# Pairing a minibinder with a strand of a RatA family toxin

An arginine projects from a β-strand near the target's N-terminus, a positive charge in a site that also holds several aspartates. The target is a RatA family toxin of a type II toxin-antitoxin system from Pseudomonadota, and its partner here is an 87-residue minibinder. All the structures and binding effects below are computed, and none has been measured at the bench.

Target sequence: MIVLDRSALVAHSAHEMYALVADVESYPQFLPWCDRAVVSVREPGRTVATLHINFRGLRKEFTTENLNRPEARIDMKLVSGPFRSLEGSWAFTPLSENTCKVELTLRYQYASRLVEKIAGPAFHGITDSFVDAFVRRADEKFGSA

Starting binder: MRRLRREDVKVKFKGIMEINGKPHYVLRVTVELPGYRSIHHYAVPADLSKPEQTVEIPVDESAYLVVKVRRKPDGSYEAESKLRHYR

Folding the sequences together gives this model.
Amino acid sequence: MIVLDRSALVAHSAHEMYALVADVESYPQFLPWCDRAVVSVREPGRTVATLHINFRGLRKEFTTENLNRPEARIDMKLVSGPFRSLEGSWAFTPLSENTCKVELTLRYQYASRLVEKIAGPAFHGITDSFVDAFVRRADEKFGSA
Amino acid sequence: MRRLRREDVKVKFKGIMEINGKPHYVLRVTVELPGYRSIHHYAVPADLSKPEQTVEIPVDESAYLVVKVRRKPDGSYEAESKLRHYR
């Protein structure tokens, strides 16, 4: 079991940061490792989405079920992918009207030692940069504070 | 997760952020162990009139950091820390 906990303090509202993270279909526009994002289920509070990953030529897909609590959190659970298990959450905590704390927690196991050896470095790099990529996108879309 | 050691924890000064009109130091604390990574940012109220401030940051149930934020002569900032354990 691998655990990743990340947080960042951002000069954007919880509303803005939630909206960016929840808009999974926009991910290919600003995440260089994401070739495609497809939403197969769109219900109130629930999204099922597939990300097509391309990191330095390594191509993988994974599908998550996301339970969305607007402006507060997104809980993710693996439906399919190169993991034995994956679950996670995003949390958005207002610090002021124009600042918030963004948190990402991931808990996962790769499907095998071979998958870990091949995909592990790529996923480590992706998850290390994940929160920063959304902050950069927020600056582009909503303006720097 | 095993008991944290000094080499497991890093602190970096990330900048100054204004929250509700008041300046805050932003400190990034990284904890890295086999199978575990934690990277958190903390906003600490800043007194910009002081060249140095010390703050305590809990990192888990048993340990906290004593972080010293210091303004260097060239106007840049650095952060240093010591890991402490609760009794």

In the starting model, the binder's third strand runs alongside that target strand, with binder G35, R37 and I39 making backbone hydrogen bonds to target V3, D5 and S7. Binder I39 rests against the arginine, target R6, while binder R37 reaches H124, T127 and D128 on a target helix. From the binder's first strand, M17 covers target L9 and V10, and I19 meets target L95. Each variant is compared with the baseline, meaning the best design up to that point.

## 1. Y36E

Y36E is predicted to be harmful. Binder Y36, at the start of the pairing strand, lies against target V3 and hydrogen-bonds to target D5. Glutamate removes the ring and would put a negative charge near that aspartate. Either change could matter, but the variant cannot be placed reliably on the target, so its contacts are unknown.

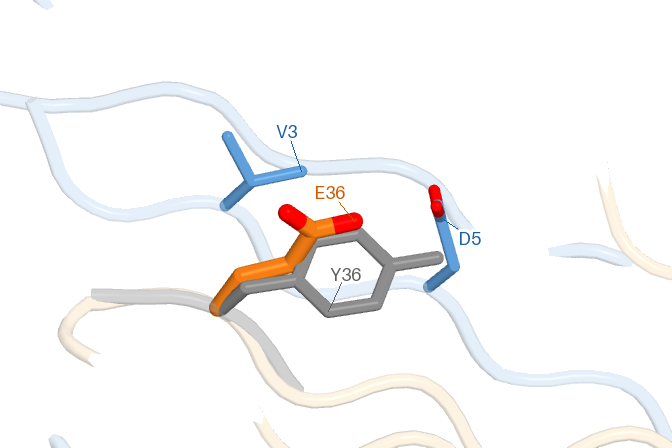
Y36E beside target V3 and D5, with the old side chain in gray, the new one in orange and target residues in blue. The close-ups each come from a single predicted structure, whose polar contacts are dashed; the discussion ignores those that don't recur across predictions.

## 2. S38R+H40M

With S38R+H40M, predicted affinity is essentially unchanged, and the starting design remains the baseline. Arginine at binder position 38 leans on target D5, which serine only grazes. Methionine at 40 keeps the packing against target D5 and S7 but gives up histidine's contact with R6 and hydrogen bond to S7. The two mutations may offset each other, or both may matter little.

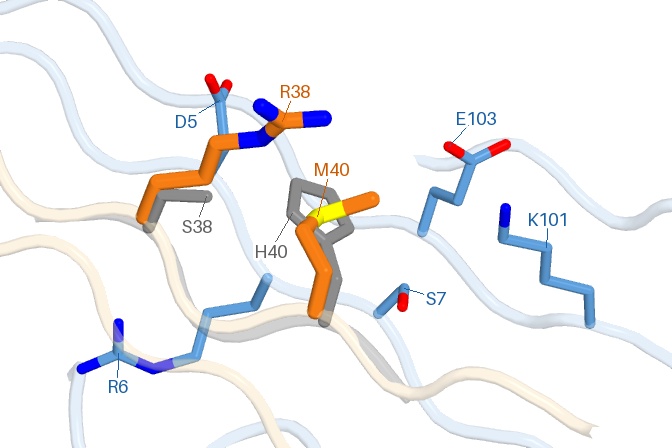
S38R+H40M with target D5, R6, S7, K101 and E103.

## 3. N20K

N20K makes the modelled interaction much stronger and becomes the baseline. Little at this binder loop explains why: asparagine skims target L95 and S96, and lysine skims only L95.

The new contacts appear elsewhere, along the target helix. Binder R28 forms a salt bridge with target D132, binder E32 hydrogen-bonds to target H124, and binder R37 bonds to that histidine's backbone, while the bond from binder Y36 to target D5 is lost. The benefit may come from a small shift in how the whole binder sits.

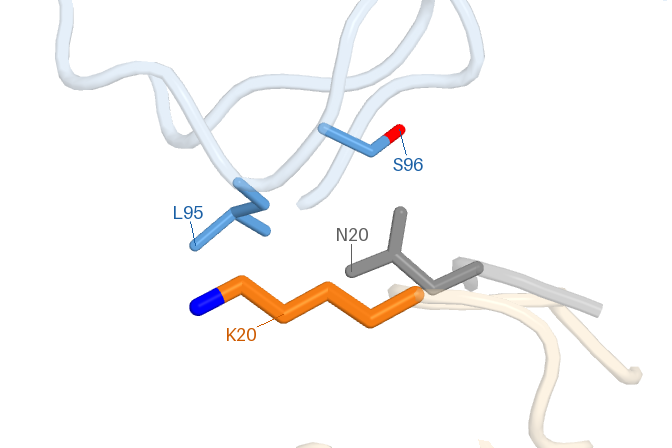
N20K with target L95 and S96.

## 4. H41F

H41F sharply decreases predicted affinity. In the baseline, binder H41 pairs its backbone with that of target S7, lies over target A8 and L9, and hydrogen-bonds to the L9 backbone. Phenylalanine keeps the packing and a bond to S7, but loses the backbone pairing and the L9 bond. The helix contacts of binder R28 and E32 also go. This end of the strand seems to need a side chain that can hydrogen-bond as well as pack.

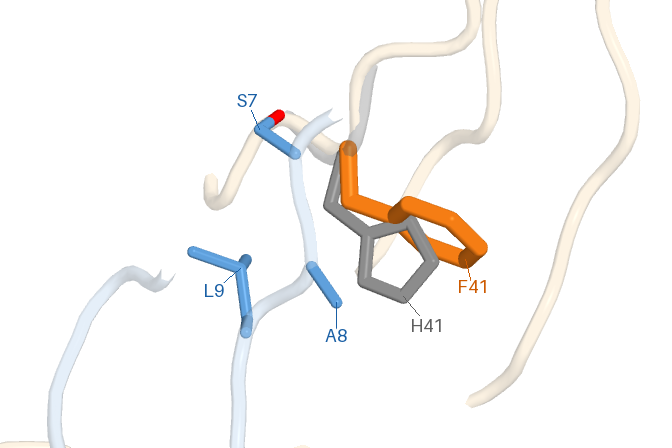
H41F with target S7, A8 and L9.

## 5. R37K

The modelled interaction gets weaker with R37K. Lysine preserves the strand pairing, the packing against target L4 and the salt bridge with target D128. It loses arginine's packing against target H124 and the hydrogen bonds to target T127 and the H124 backbone. Charge alone is apparently insufficient here, since arginine's broad guanidinium group can engage more partners at once than lysine's amine.

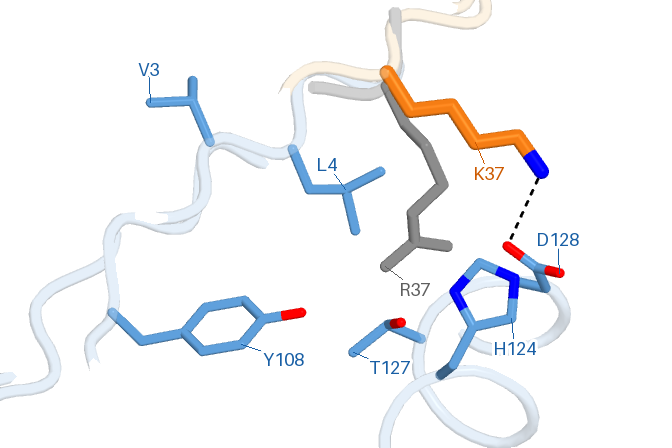
R37K with target V3, L4, Y108, H124, T127 and D128.

## 6. H40F

H40F is predicted to be very harmful. Binder H40 lies across target D5, R6 and S7 and hydrogen-bonds to the serine, whereas the phenylalanine variant finds no dependable binding position. Losing that bond is unlikely to be the whole cause, because methionine also lacks it in variant 2. A larger, rigid ring may fit poorly against the target strand.

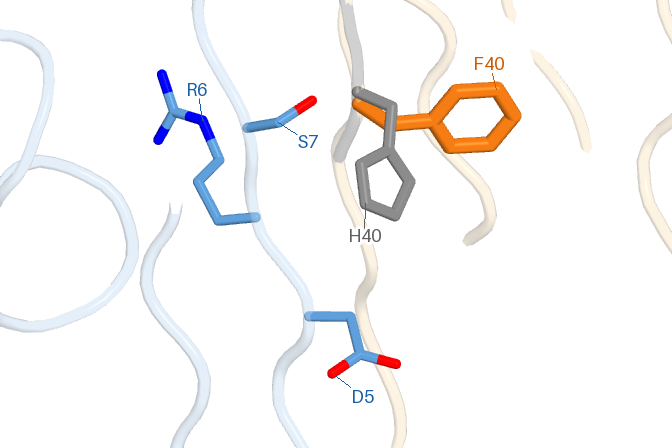
H40F, laid onto the earlier design's pose, with target D5, R6 and S7.

## 7. M17V

Predicted affinity decreases steeply with M17V. Binder M17 stretches from the first strand to target L9, V10 and T99, a largely nonpolar patch well suited to a long, flexible side chain. Valine makes no consistent contact with the target, presumably because it is too short. Binder V26 now touches target L9, but binder R28 and E32 lose their bonds to the helix.

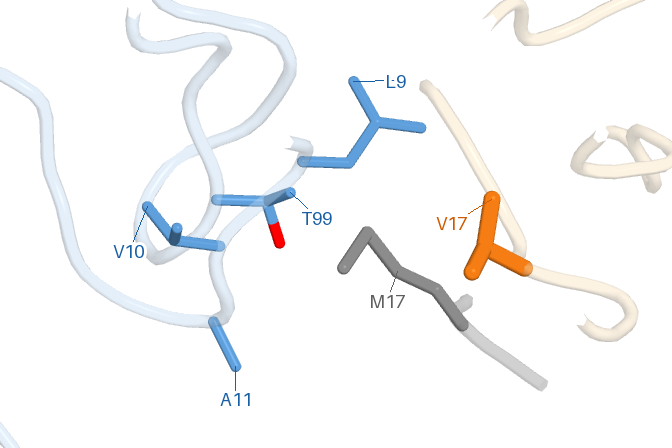
M17V with target L9, V10, A11 and T99.

## 8. Y36W

Y36W leaves the modelled interaction much weaker. The local contacts do not account for this: tryptophan rests on target V3 as tyrosine does, and even adds a hydrogen bond to target D5. Farther away, binder R28 and E32 lose their bonds to target D132 and H124, so the bulkier ring may alter the binder's seating.

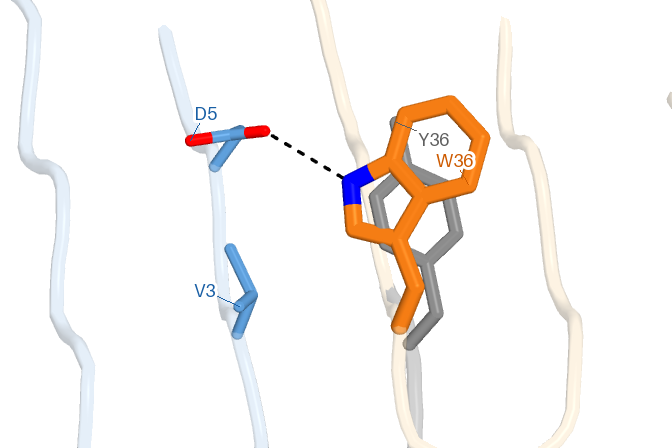
Y36W with target V3 and D5.

## 9. I39K

I39K is predicted to be harmless, but brings no gain and is not kept. Like isoleucine, lysine pairs its backbone with target D5 and S7 and lies against target R6. Its long methylene chain may supply enough packing to make the neighbouring positive charges tolerable. The helix bonds of binder R28 and E32 vanish here too, while other contacts form, so their loss does not always signal a lower predicted affinity.

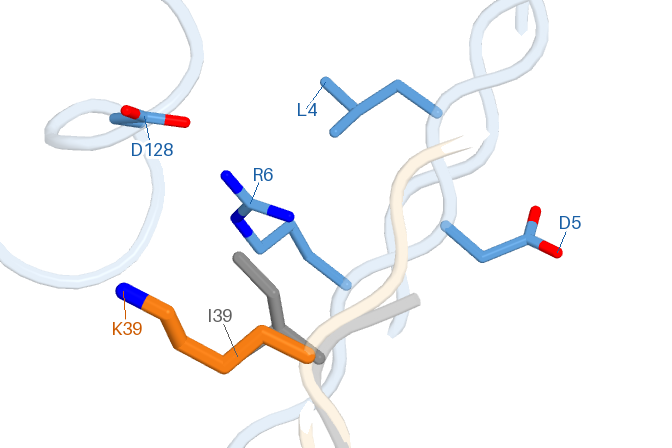
I39K with target L4, D5, R6 and D128.

## 10. H41E

With H41E, predicted affinity increases, and the mutation joins N20K in the baseline. Glutamate reproduces histidine's contacts, including the pairing with target S7, the packing over target A8 and L9, and the hydrogen bond to the L9 backbone. It also comes close to target D132, a like charge. Attraction to nearby target R6 could outweigh that repulsion, although this variant's contacts do not establish it.

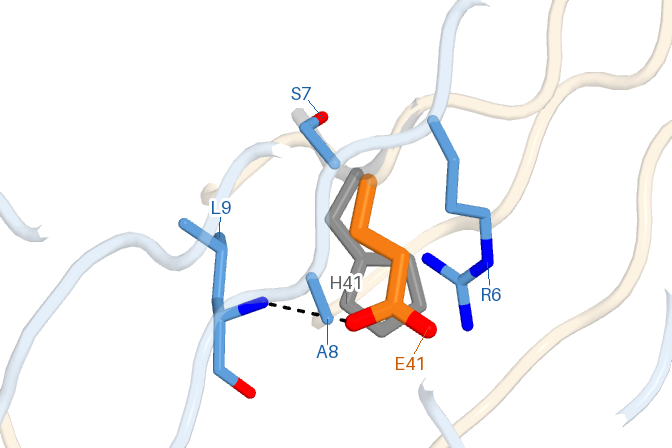
H41E with target R6, S7, A8 and L9.

## 11. H40N

The modelled interaction holds steady with H40N, so histidine stays. Asparagine gives up the packing across target D5, R6 and S7, but hydrogen-bonds to both the side chain and the backbone of S7. Binder Y36 also regains its bond to target D5. A small polar residue seems able to trade surface contact for hydrogen bonding at little cost.

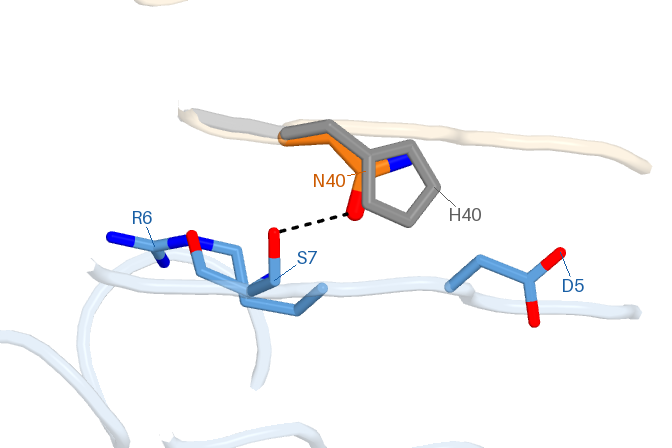
H40N with target D5, R6 and S7.

## 12. I39V

I39V causes a large decrease in predicted affinity. Valine retains the backbone bonds to target D5 and S7 and still touches target R6, so the contacts offer no clear explanation. Given that lysine is tolerated here, one possibility is that side-chain length matters and valine covers too little of the arginine.

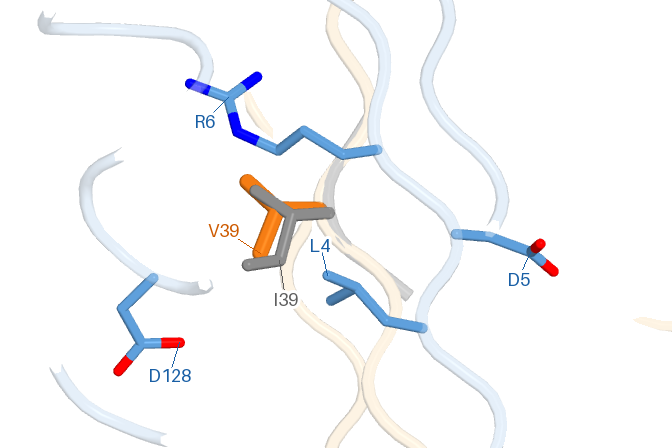
I39V with target L4, D5, R6 and D128.

## 13. E32R+Y42H

E32R+Y42H is predicted to be helpful, and both mutations enter the baseline. Binder E32, on the second strand, by now only brushes target H124. Arginine in its place forms a salt bridge with target D128, matching the acidic face of the helix. Binder position 42 has only marginal contact with target L9, whether it is tyrosine or histidine. The salt bridge is a plausible explanation, but the gain belongs to the pair, since neither mutation is tested alone.

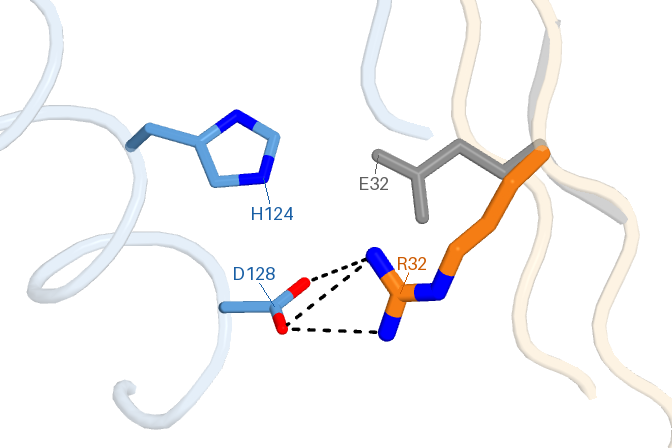
E32R with target H124 and D128.

## 14. I19N+I39V

Under I19N+I39V, the modelled interaction gets much weaker. Binder I19 makes a hydrophobic contact with target L95 that polar asparagine nearly abandons, and nearby binder M17 loses target V10. Valine at 39 again keeps isoleucine's contacts. Erosion of the nonpolar patch may contribute, but I39V is already predicted to be harmful in variant 12, so this result cannot divide the blame.

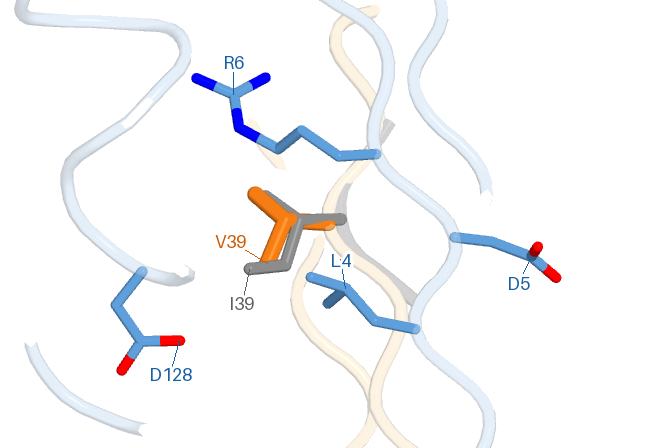
I39V with target L4, D5, R6 and D128.

## 15. I19M+H40N

I19M+H40N greatly decreases predicted affinity. Methionine at binder position 19 settles against target T99 instead of L95, and asparagine at 40 again exchanges packing for hydrogen bonding to target S7. Binder R32 loses its salt bridge with target D128, and binder R37 loses bonds to target Y108 and the H124 backbone. Because H40N alone is neutral on an earlier baseline, suspicion falls on I19M, though the combination could be responsible.

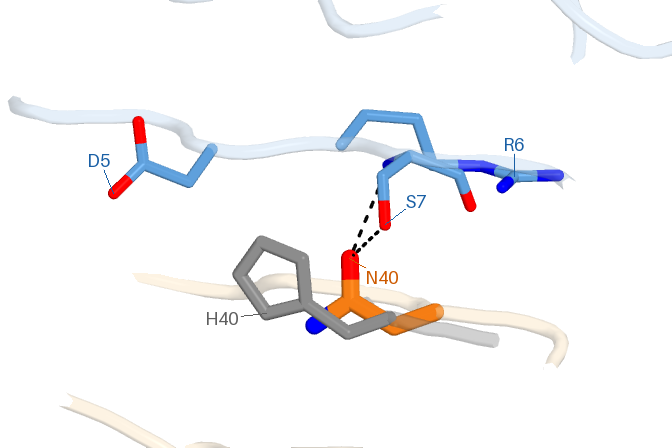
H40N with target D5, R6 and S7.

## 16. I39V

I39V, now alone on the baseline that includes E32R+Y42H, is predicted to be harmful. Its own contacts are again unchanged. Binder R37 loses its bond to target Y108 and switches from the backbone of target H124 to its side chain, which may reflect a subtle change in packing. The penalty is smaller than in variant 14, suggesting that I19N adds damage of its own there.

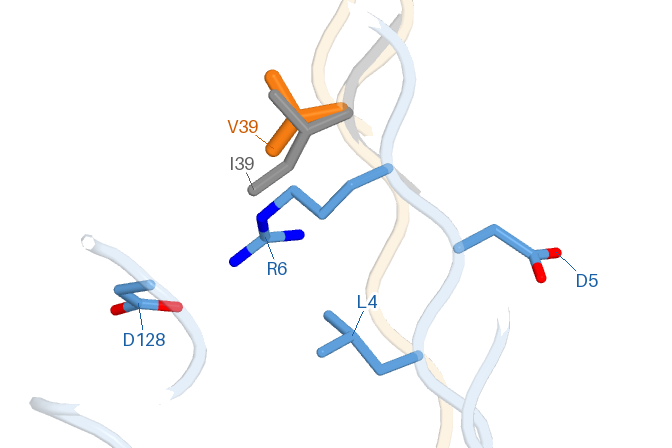
I39V with target L4, D5, R6 and D128.

## The resulting design

The best design is variant 13, which carries N20K+E32R+H41E+Y42H and has a much higher predicted affinity than the starting binder.

Final sequence: MRRLRREDVKVKFKGIMEIKGKPHYVLRVTVRLPGYRSIHEHAVPADLSKPEQTVEIPVDESAYLVVKVRRKPDGSYEAESKLRHYR

Its interface is modelled with confidence. Binder E41 forms a salt bridge with target R6, perhaps easing the closeness of that arginine to binder R28.

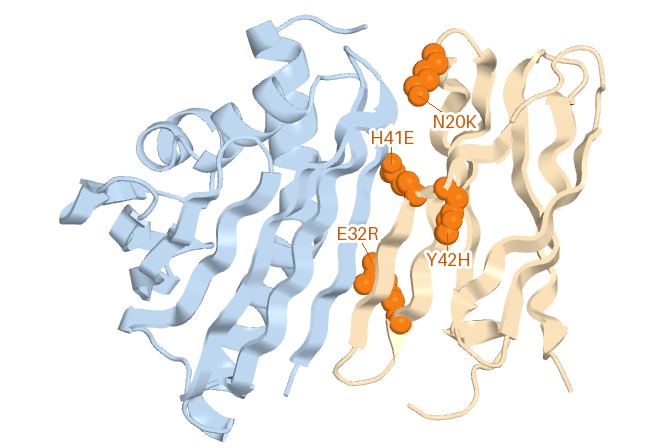
The whole final complex, with the target in pale blue, the binder in pale orange and the side chains that differ from the start as orange spheres.

## What this target wants from a binder

The predictions favor a binder strand that pairs with the target backbone from V3 to S7. Along that strand, they favor tyrosine at 36 against target V3, arginine at 37 reaching the helix, isoleucine at 39 against target R6, and glutamate at 41, which can both hydrogen-bond and complement that arginine's charge. Binder position 40 accepts histidine or asparagine beside target S7.

Beyond the strand, the best model covers target L9, V10 and L95 with hydrophobic binder M17 and I19, and meets the helix's D132 and D128 with binder R28 and R32. Lysine at binder position 20 is strongly favored, although its own contacts do not show why.

The predictions argue against shortening binder residues 17 or 39, putting phenylalanine at 40 or 41, placing an acid at 36 and, less certainly, replacing I19. Even conservative mutations call for care, since R37K, Y36W and I39V each preserve the residue's chemical class and still weaken the modelled interaction.